Scientist: The target is the sulfur carrier protein ThiS from Bacillota: MTLNGVEKEVPGKISLLELLQQEGFQTERIAVEKNGEIIPKAAYEATWISETDKLEVVSFVGGG

The starting nanobody, numbered sequentially, is: EVQLLESGGGLVQPGGSLRLSCAASGRLGRIILMAWFRQAPGKERELVSEILYDGEIKYADSVKGRFTISRDNSKNTLYLQMNSLKPEDTAVYYCNANSMRRARVDDYWGQGTLVTVSS

A model of the two together, with the target as the first chain:
């Protein structure tokens, strides 16, 4: 799978929430896109990640 | 590329109301946050309110209960209903949008609309 353009190995079955926590993301101020679809925060725990998935994770900016 | 255009500013007496609009145009499918900021003369720009793509809303403490942010997705327009206006609300109000692009966020700003609250 790729995360922000970087190949990652994720052994076994992992939820999006677990992946975000392993990678150290602060889930309060991020947006996640899985395979072109933006995933709402309420769905993080129920969304499963496979080896073919492409994830993009960004932090919100404001007050630039 | 996203363009933001604010409108609805003006002169109003204390206790009055105004409704600000921010029309968004361009490549809008990637917007993940829209917000209102304001900057009073001699002060730093401050967040007034924001709305996320999943509907989560936040307000600055100074405007809670008086201001309401909303979004019309069919028109790609962000609104700020400002009630019970005070002289301290006098500022240039800016529309802001965050757009998601790969592992990056692009930050867009309007040119602002002036709100003056004075007797």
């Amino acid at each position: 799978m790729t995360l922000n353009g970087v190949e990652k190995e994720v052994p076994g079955k992992i939820s999006l929430l677990e992946l975000l926590q392993q990678e150290g993301f602060q889930t309060e101020r991020i947006a996640v896109e899985k395979n072109g679809e933006i995933i709402p925060k309420a769905a993080y725990e129920a969304t499963w990640i496979s080896e073919t998935d492409k994830l993009e994770v960004v932090s919100f900016v404001g007050g630039g | 590329e996203v363009q933001l255009l604010e409108s609805g500013g003006g002169l109003v007496q204390p206790g009055g109301s105004l409704r600000l609009s921010c029309a968004a145009s361009g490549r809008l499918g990637r917007i993940i946050l829209m917000a209102w900021f304001r900057q009073a003369p001699g002060k730093e720009r401050e967040l007034v309110s924001e709305i996320l793509y999943d509907g989560e809303i936040k307000y600055a403490d100074s405007v809670k209960g008086r201001f309401t942010i909303s979004r019309d997705n069919s028109k790609n327009t962000l609104y700020l209903q400002m009630n019970s206006l005070k002289p301290e609300d006098t500022a240039v109000y800016y529309c802001n949008a965050n757009s998601m692009r790969r592992a990056r966020v692009d930050d867009y700003w309007g040119q602002g609309t002036l709100v003056t609250v004075s007797s």

Colleague: All structures and binding effects here are computed, not measured.

Scientist: Is the binder mutant Y53R/R104G harmful or helpful to the complex?

Colleague: Harmful, by prediction. Y53 in CDR2 rests against target I38, P40 and F60 and hydrogen-bonds to the I39 backbone, while R104 in CDR3 only grazes target V58. Losing the tyrosine is the likelier cause, but the mutant has no reliable pose to inspect.

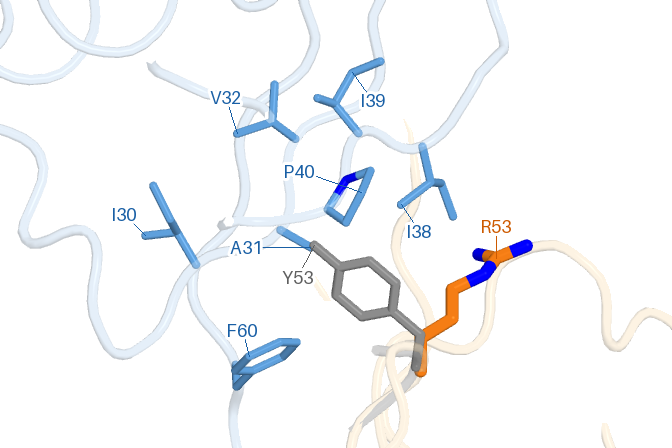
Y53R laid onto the earlier pose, with the old side chain gray, the new one orange and target residues, including I38, P40 and F60, blue. In every panel, a dashed line is a polar contact in that particular model; only those that persist from model to model count as bonds in the text.

Scientist: What is the net effect of I32Q/D107G on binding?

Colleague: A predicted loss, with no dependable pose. I32 in CDR1 touches target A31 and F60, and D107 in CDR3 touches target V61. Polar glutamine may suit that hydrophobic surface poorly, and glycine leaves no side chain to pack.

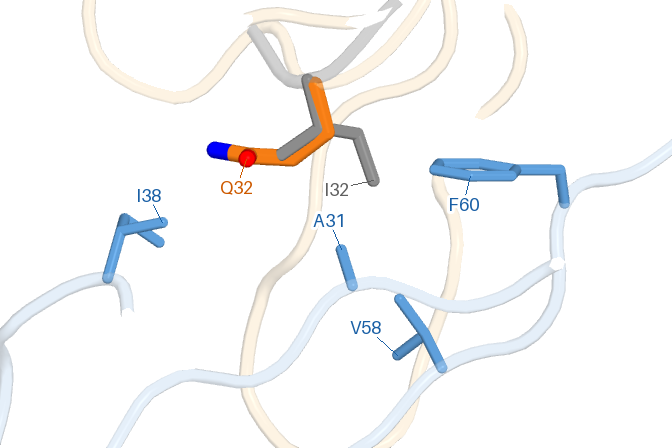
I32Q with target A31, I38, V58 and F60.

Scientist: Does binding get worse or better with N96W/N98Y?

Colleague: Worse, the prediction says. In CDR3, N96 brushes target V61, while N98 lies against it and hydrogen-bonds to its backbone. Two bulky rings may crowd this spot, though the mutant cannot be placed with confidence.

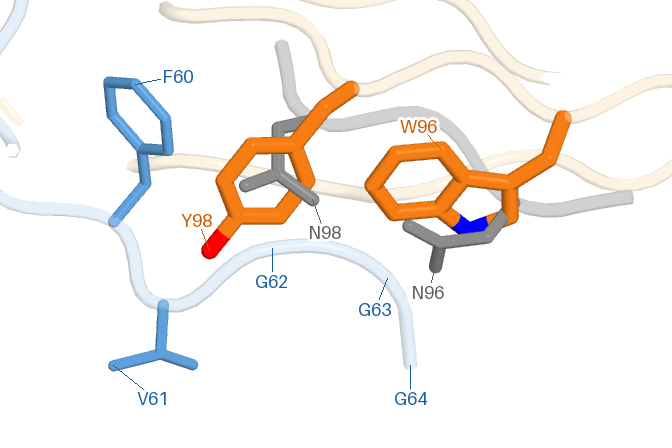
N96W/N98Y with target F60 through G64.

Scientist: Is R102G enhancing, neutral or detrimental for affinity?

Colleague: Neutral as modelled, so the starting sequence remains the working design. Either residue at this CDR3 position only skims target E56 and V58. Binder N98 loses its hydrogen bond to target V61, and binder V105 and D107 lose their packing there, without evident cost.

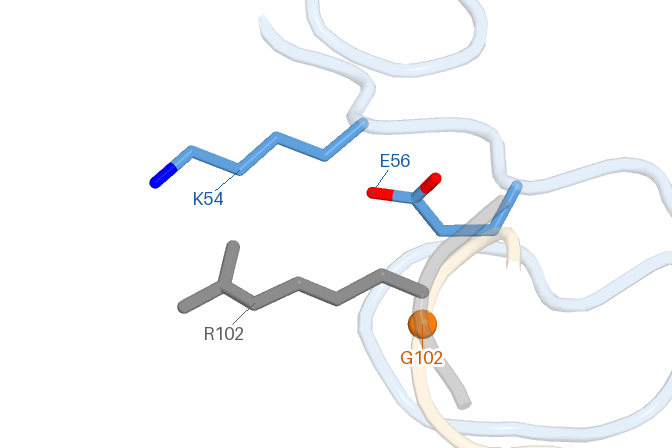
R102G with target K54 and E56.

Scientist: Does E50T harm or help the complex?

Colleague: Neither, by prediction, and it is not kept. This CDR2 residue trades a salt bridge with target R29 for a hydrogen bond to the G63 backbone. Binder K58 no longer sits near the like charge of R29, which may offset lost packing on target F60 and G63.

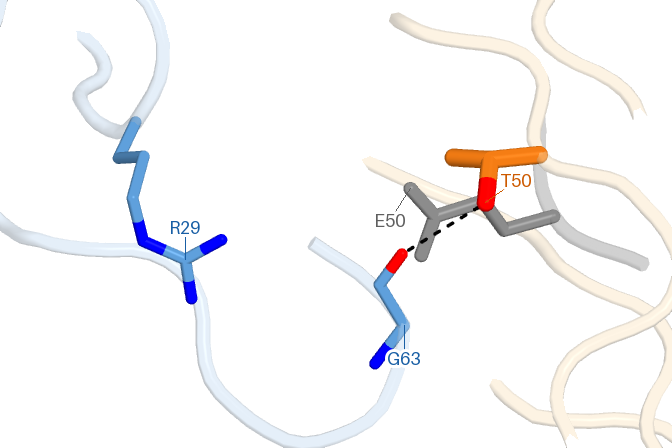
E50T with target R29 and G63.

Scientist: What net effect does K58Y/R102G have?

Colleague: None is predicted, so the working design stands. Replacing K58 in CDR2 removes a positive charge near target R29, but tyrosine finds no lasting contact. Binder G102 stays peripheral, and A103 loses its backbone hydrogen bond to target E56, perhaps cancelling any relief.

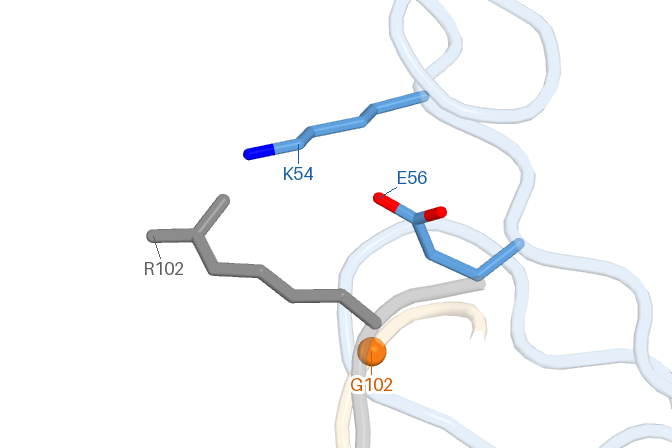
R102G alongside target K54 and E56.

Scientist: Is binding worse or better with L52E/Y53F?

Colleague: Most likely neither, as modelled, and the pair is dropped. In CDR2, E52 still meets target F60 and adds a salt bridge to K41. Binder F53 holds target I38 and P40 but loses F60 and, lacking a hydroxyl, the I39 hydrogen bond. Gain and loss may balance.

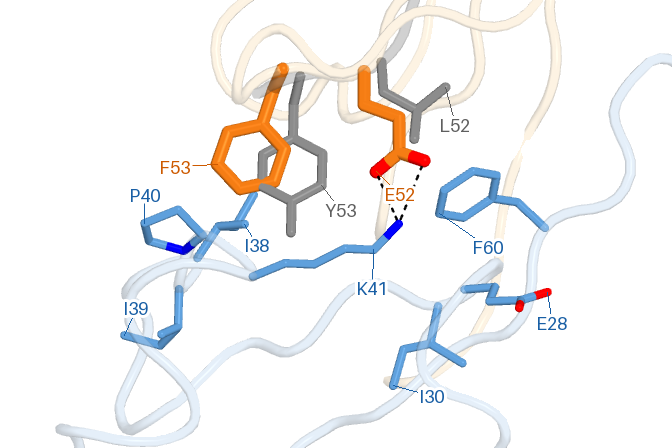
L52E/Y53F with target I38, I39, P40, K41 and F60.

Scientist: How would you classify the effect of N98Q/D107V on affinity?

Colleague: Enhancing, by prediction, and this becomes the working design. Both positions still touch target V61, and Q98 preserves the backbone hydrogen bond, though framework contacts with target G62 and G63 are lost. Valine may suit a nonpolar neighbor better than aspartate does, but neither mutation is tested alone.

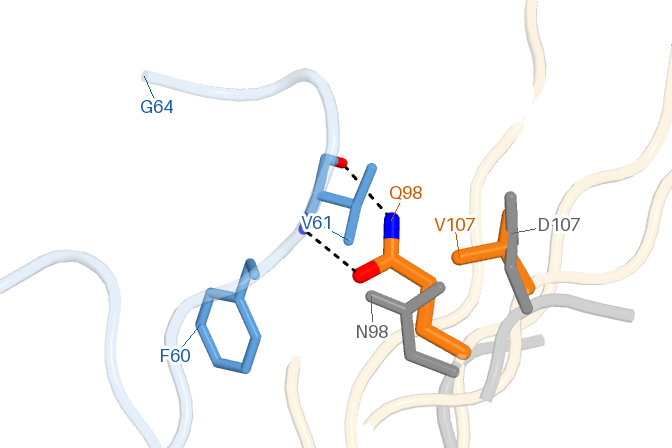
N98Q/D107V with target F60, V61 and G64.

Scientist: Is L33K/L52I/A103P harmful or helpful?

Colleague: Harmful, as computed, and no convincing pose emerges. Binder L33 and L52 both contact target F60, while A103 touches target N4. Lysine could bring charge into hydrophobic packing and proline could distort CDR3, but the three effects cannot be separated.

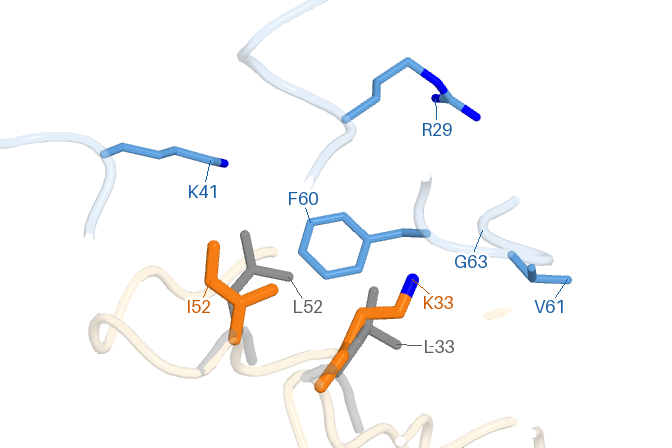
L33K/L52I with target R29, K41, F60 and V61.

Scientist: What is the net effect of I32T alone?

Colleague: A net loss in predicted binding, leaving the pose uncertain. Threonine is branched like isoleucine but smaller and polar, which suggests that target A31 and F60 prefer a fully nonpolar partner here.

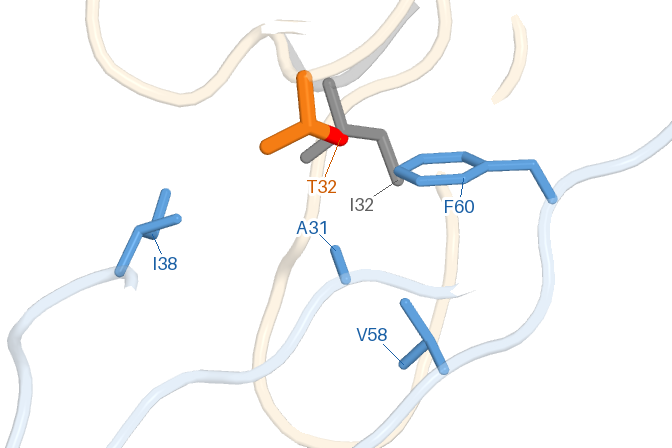
I32T with target A31, I38, V58 and F60.

Scientist: Does I32V/L52D make binding worse or better?

Colleague: Better, by prediction, and both carry forward. Binder V32 keeps target A31 and F60 with roughly threonine's shape, suggesting the hydroxyl is threonine's problem. Binder D52 still touches F60 and takes over the salt bridge to target K41 from binder E56, while binder D54 gains a hydrogen bond to the K41 backbone. Either mutation could be responsible.

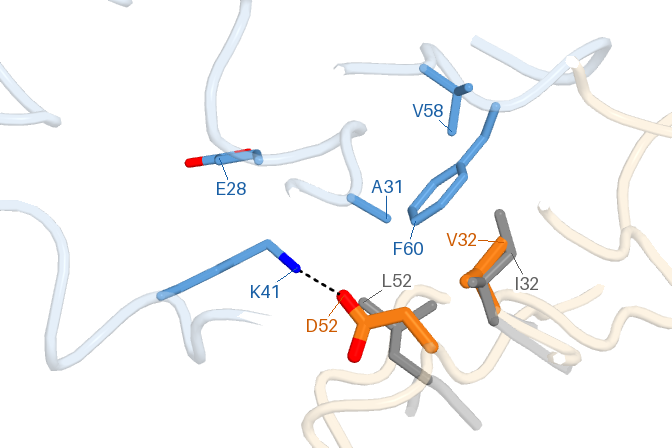
I32V/L52D with target A31, K41 and F60.

Scientist: Is Y53F/M100F enhancing, neutral or detrimental?

Colleague: Neutral in predicted affinity, so it is set aside. In CDR3, F100 retains methionine's contacts with target A31, E33, E56 and V58 and adds target V32. That may compensate for binder F53 giving up target F60 and the hydrogen bonds to I39 and Y44.

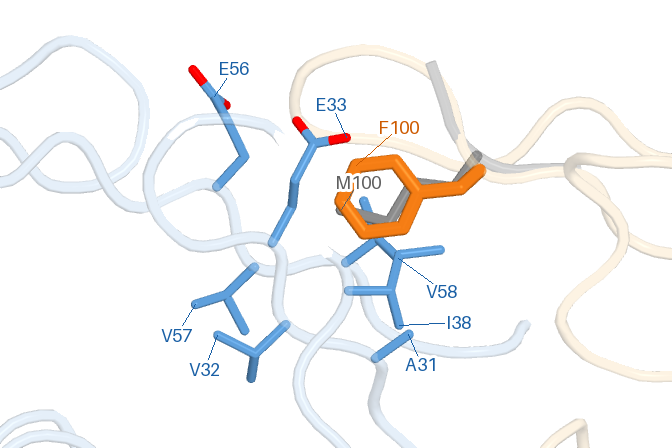
M100F with target A31, V32, E33, E56 and V58.

Scientist: Does D52Y/A103K harm or help?

Colleague: It is predicted to harm the complex. Binder Y52 still meets target F60, and K103 still meets target N4. Position 52 loses its salt bridge to target K41, but binder E56 regains one, so the contacts do not fully explain the decline.

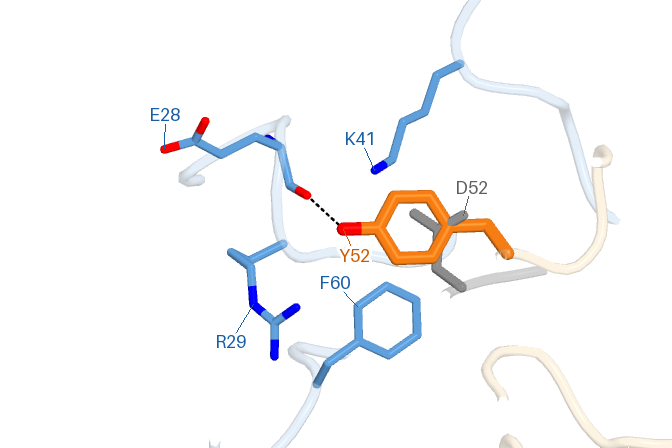
D52Y with target E28, R29, K41 and F60.

Scientist: What is the net effect of R30H/Q98P?

Colleague: No net change in computed binding, so neither stays. In CDR1, H30 hydrogen-bonds to target E33, replacing arginine's salt bridge and packing. Binder P98 loses the hydrogen bond to target V61 and most of its contact. New bonds from binder Y53 and N96 to the target backbone may offset these and other losses.

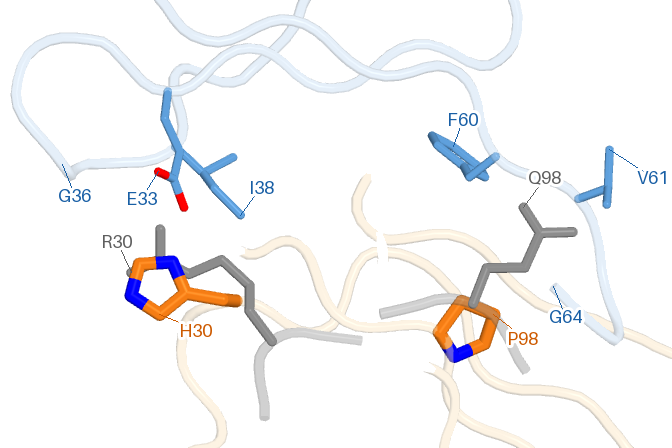
R30H/Q98P with target E33, I38, F60 and V61.

Scientist: Does binding get worse or better with R30V/L33M?

Colleague: Worse is the prediction. Binder V30 still touches target I38 but cannot pair with E33, while binder M33 keeps leucine's contact with target F60. Leaving E33 without this polar partner is a plausible cause, though methionine may contribute.

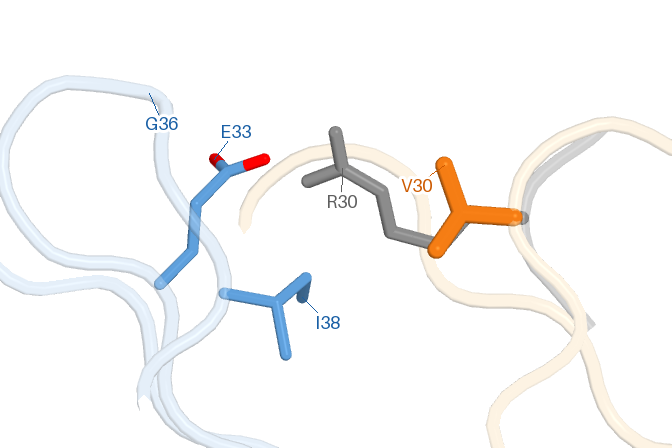
R30V with target E33, G36 and I38.

Scientist: How would you classify V105L?

Colleague: Enhancing for predicted affinity, and it joins the working design. Valine at this CDR3 position reaches only target V58, whereas leucine spans V58, F60 and V61. Binder R102 also gains contact with target E56. The single mutation earns the credit, probably because its extra length covers more hydrophobic surface.

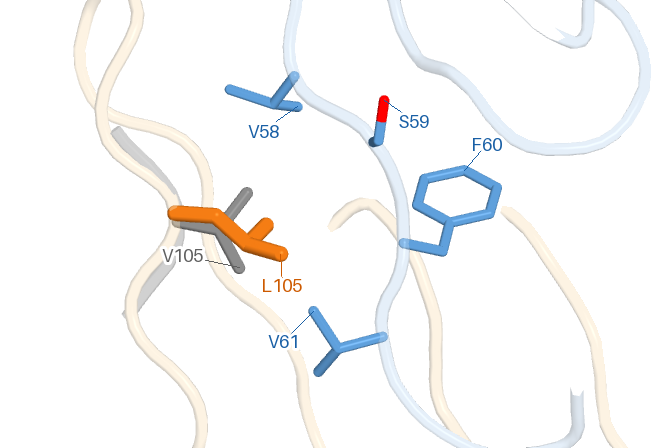
V105L with target V58, S59, F60 and V61.

Scientist: Is V32I/M100R harmful or helpful?

Colleague: Very harmful, by prediction, with no trustworthy pose. Isoleucine already fits against target A31 and F60 in the starting design, so suspicion falls on M100R. Methionine lies across target A31, E33, E56, V57 and V58, where burying a charge may be costly despite the two glutamates.

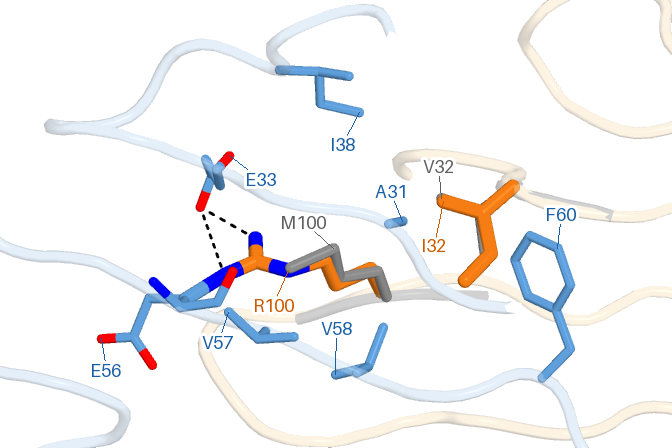
V32I/M100R with target A31, E33, E56, V58 and F60.

Scientist: What is the net effect of D52I/E56D/R102G?

Colleague: A net gain in predicted binding, and all three are kept. Binder I52 gives up the salt bridge to target K41 but offers F60 a nonpolar partner. Binder D56 now pairs with K41, which the glutamate only grazes, despite the like charge of target E28 nearby. Binder G102 loosens contact with target E56. Dividing packing and charge pairing between two positions may help, though no mutant isolates that.

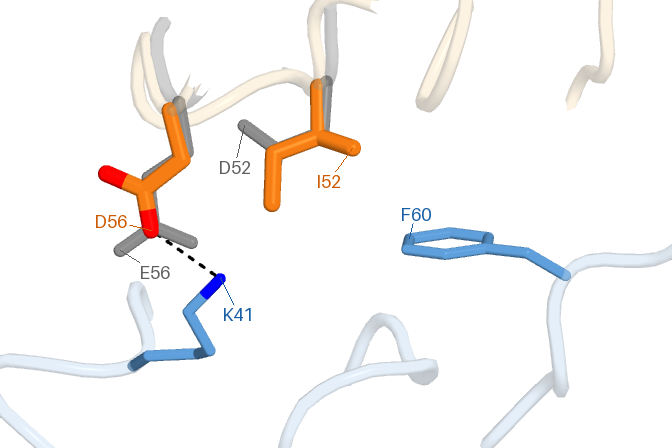
D52I/E56D with target K41 and F60.

Scientist: Which design is best overall?

Colleague: This last one, predicted to bind far better than the start. It carries I32V/L52I/E56D/N98Q/R102G/V105L/D107V: EVQLLESGGGLVQPGGSLRLSCAASGRLGRIVLMAWFRQAPGKERELVSEIIYDGDIKYADSVKGRFTISRDNSKNTLYLQMNSLKPEDTAVYYCNAQSMRGARLDVYWGQGTLVTVSS

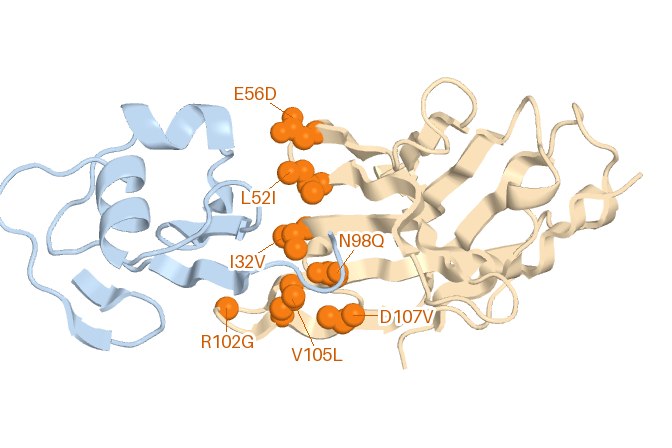
The final complex, with the target pale blue, the binder pale orange and side chains that differ from the start as orange spheres.

Scientist: What does this target want from a binder?

Colleague: The predictions favor nonpolar cover for target A31, V58, F60 and V61, supplied by binder V32, L33, I52, M100, L105 and V107. Binder Y53 and Q98 combine packing with hydrogen bonds to the target backbone, although some neutral combinations replace them. They also favor a polar partner for target E33 at binder position 30, and acidic CDR2 residues, here D54 and D56, facing target K41. Binder position 102 needs no side chain.

They disfavor polar residues at binder position 32. On the less certain evidence of combined mutations, they also argue against positive charge at 33, 53 or 100, large rings at 96 and 98, and valine at 30.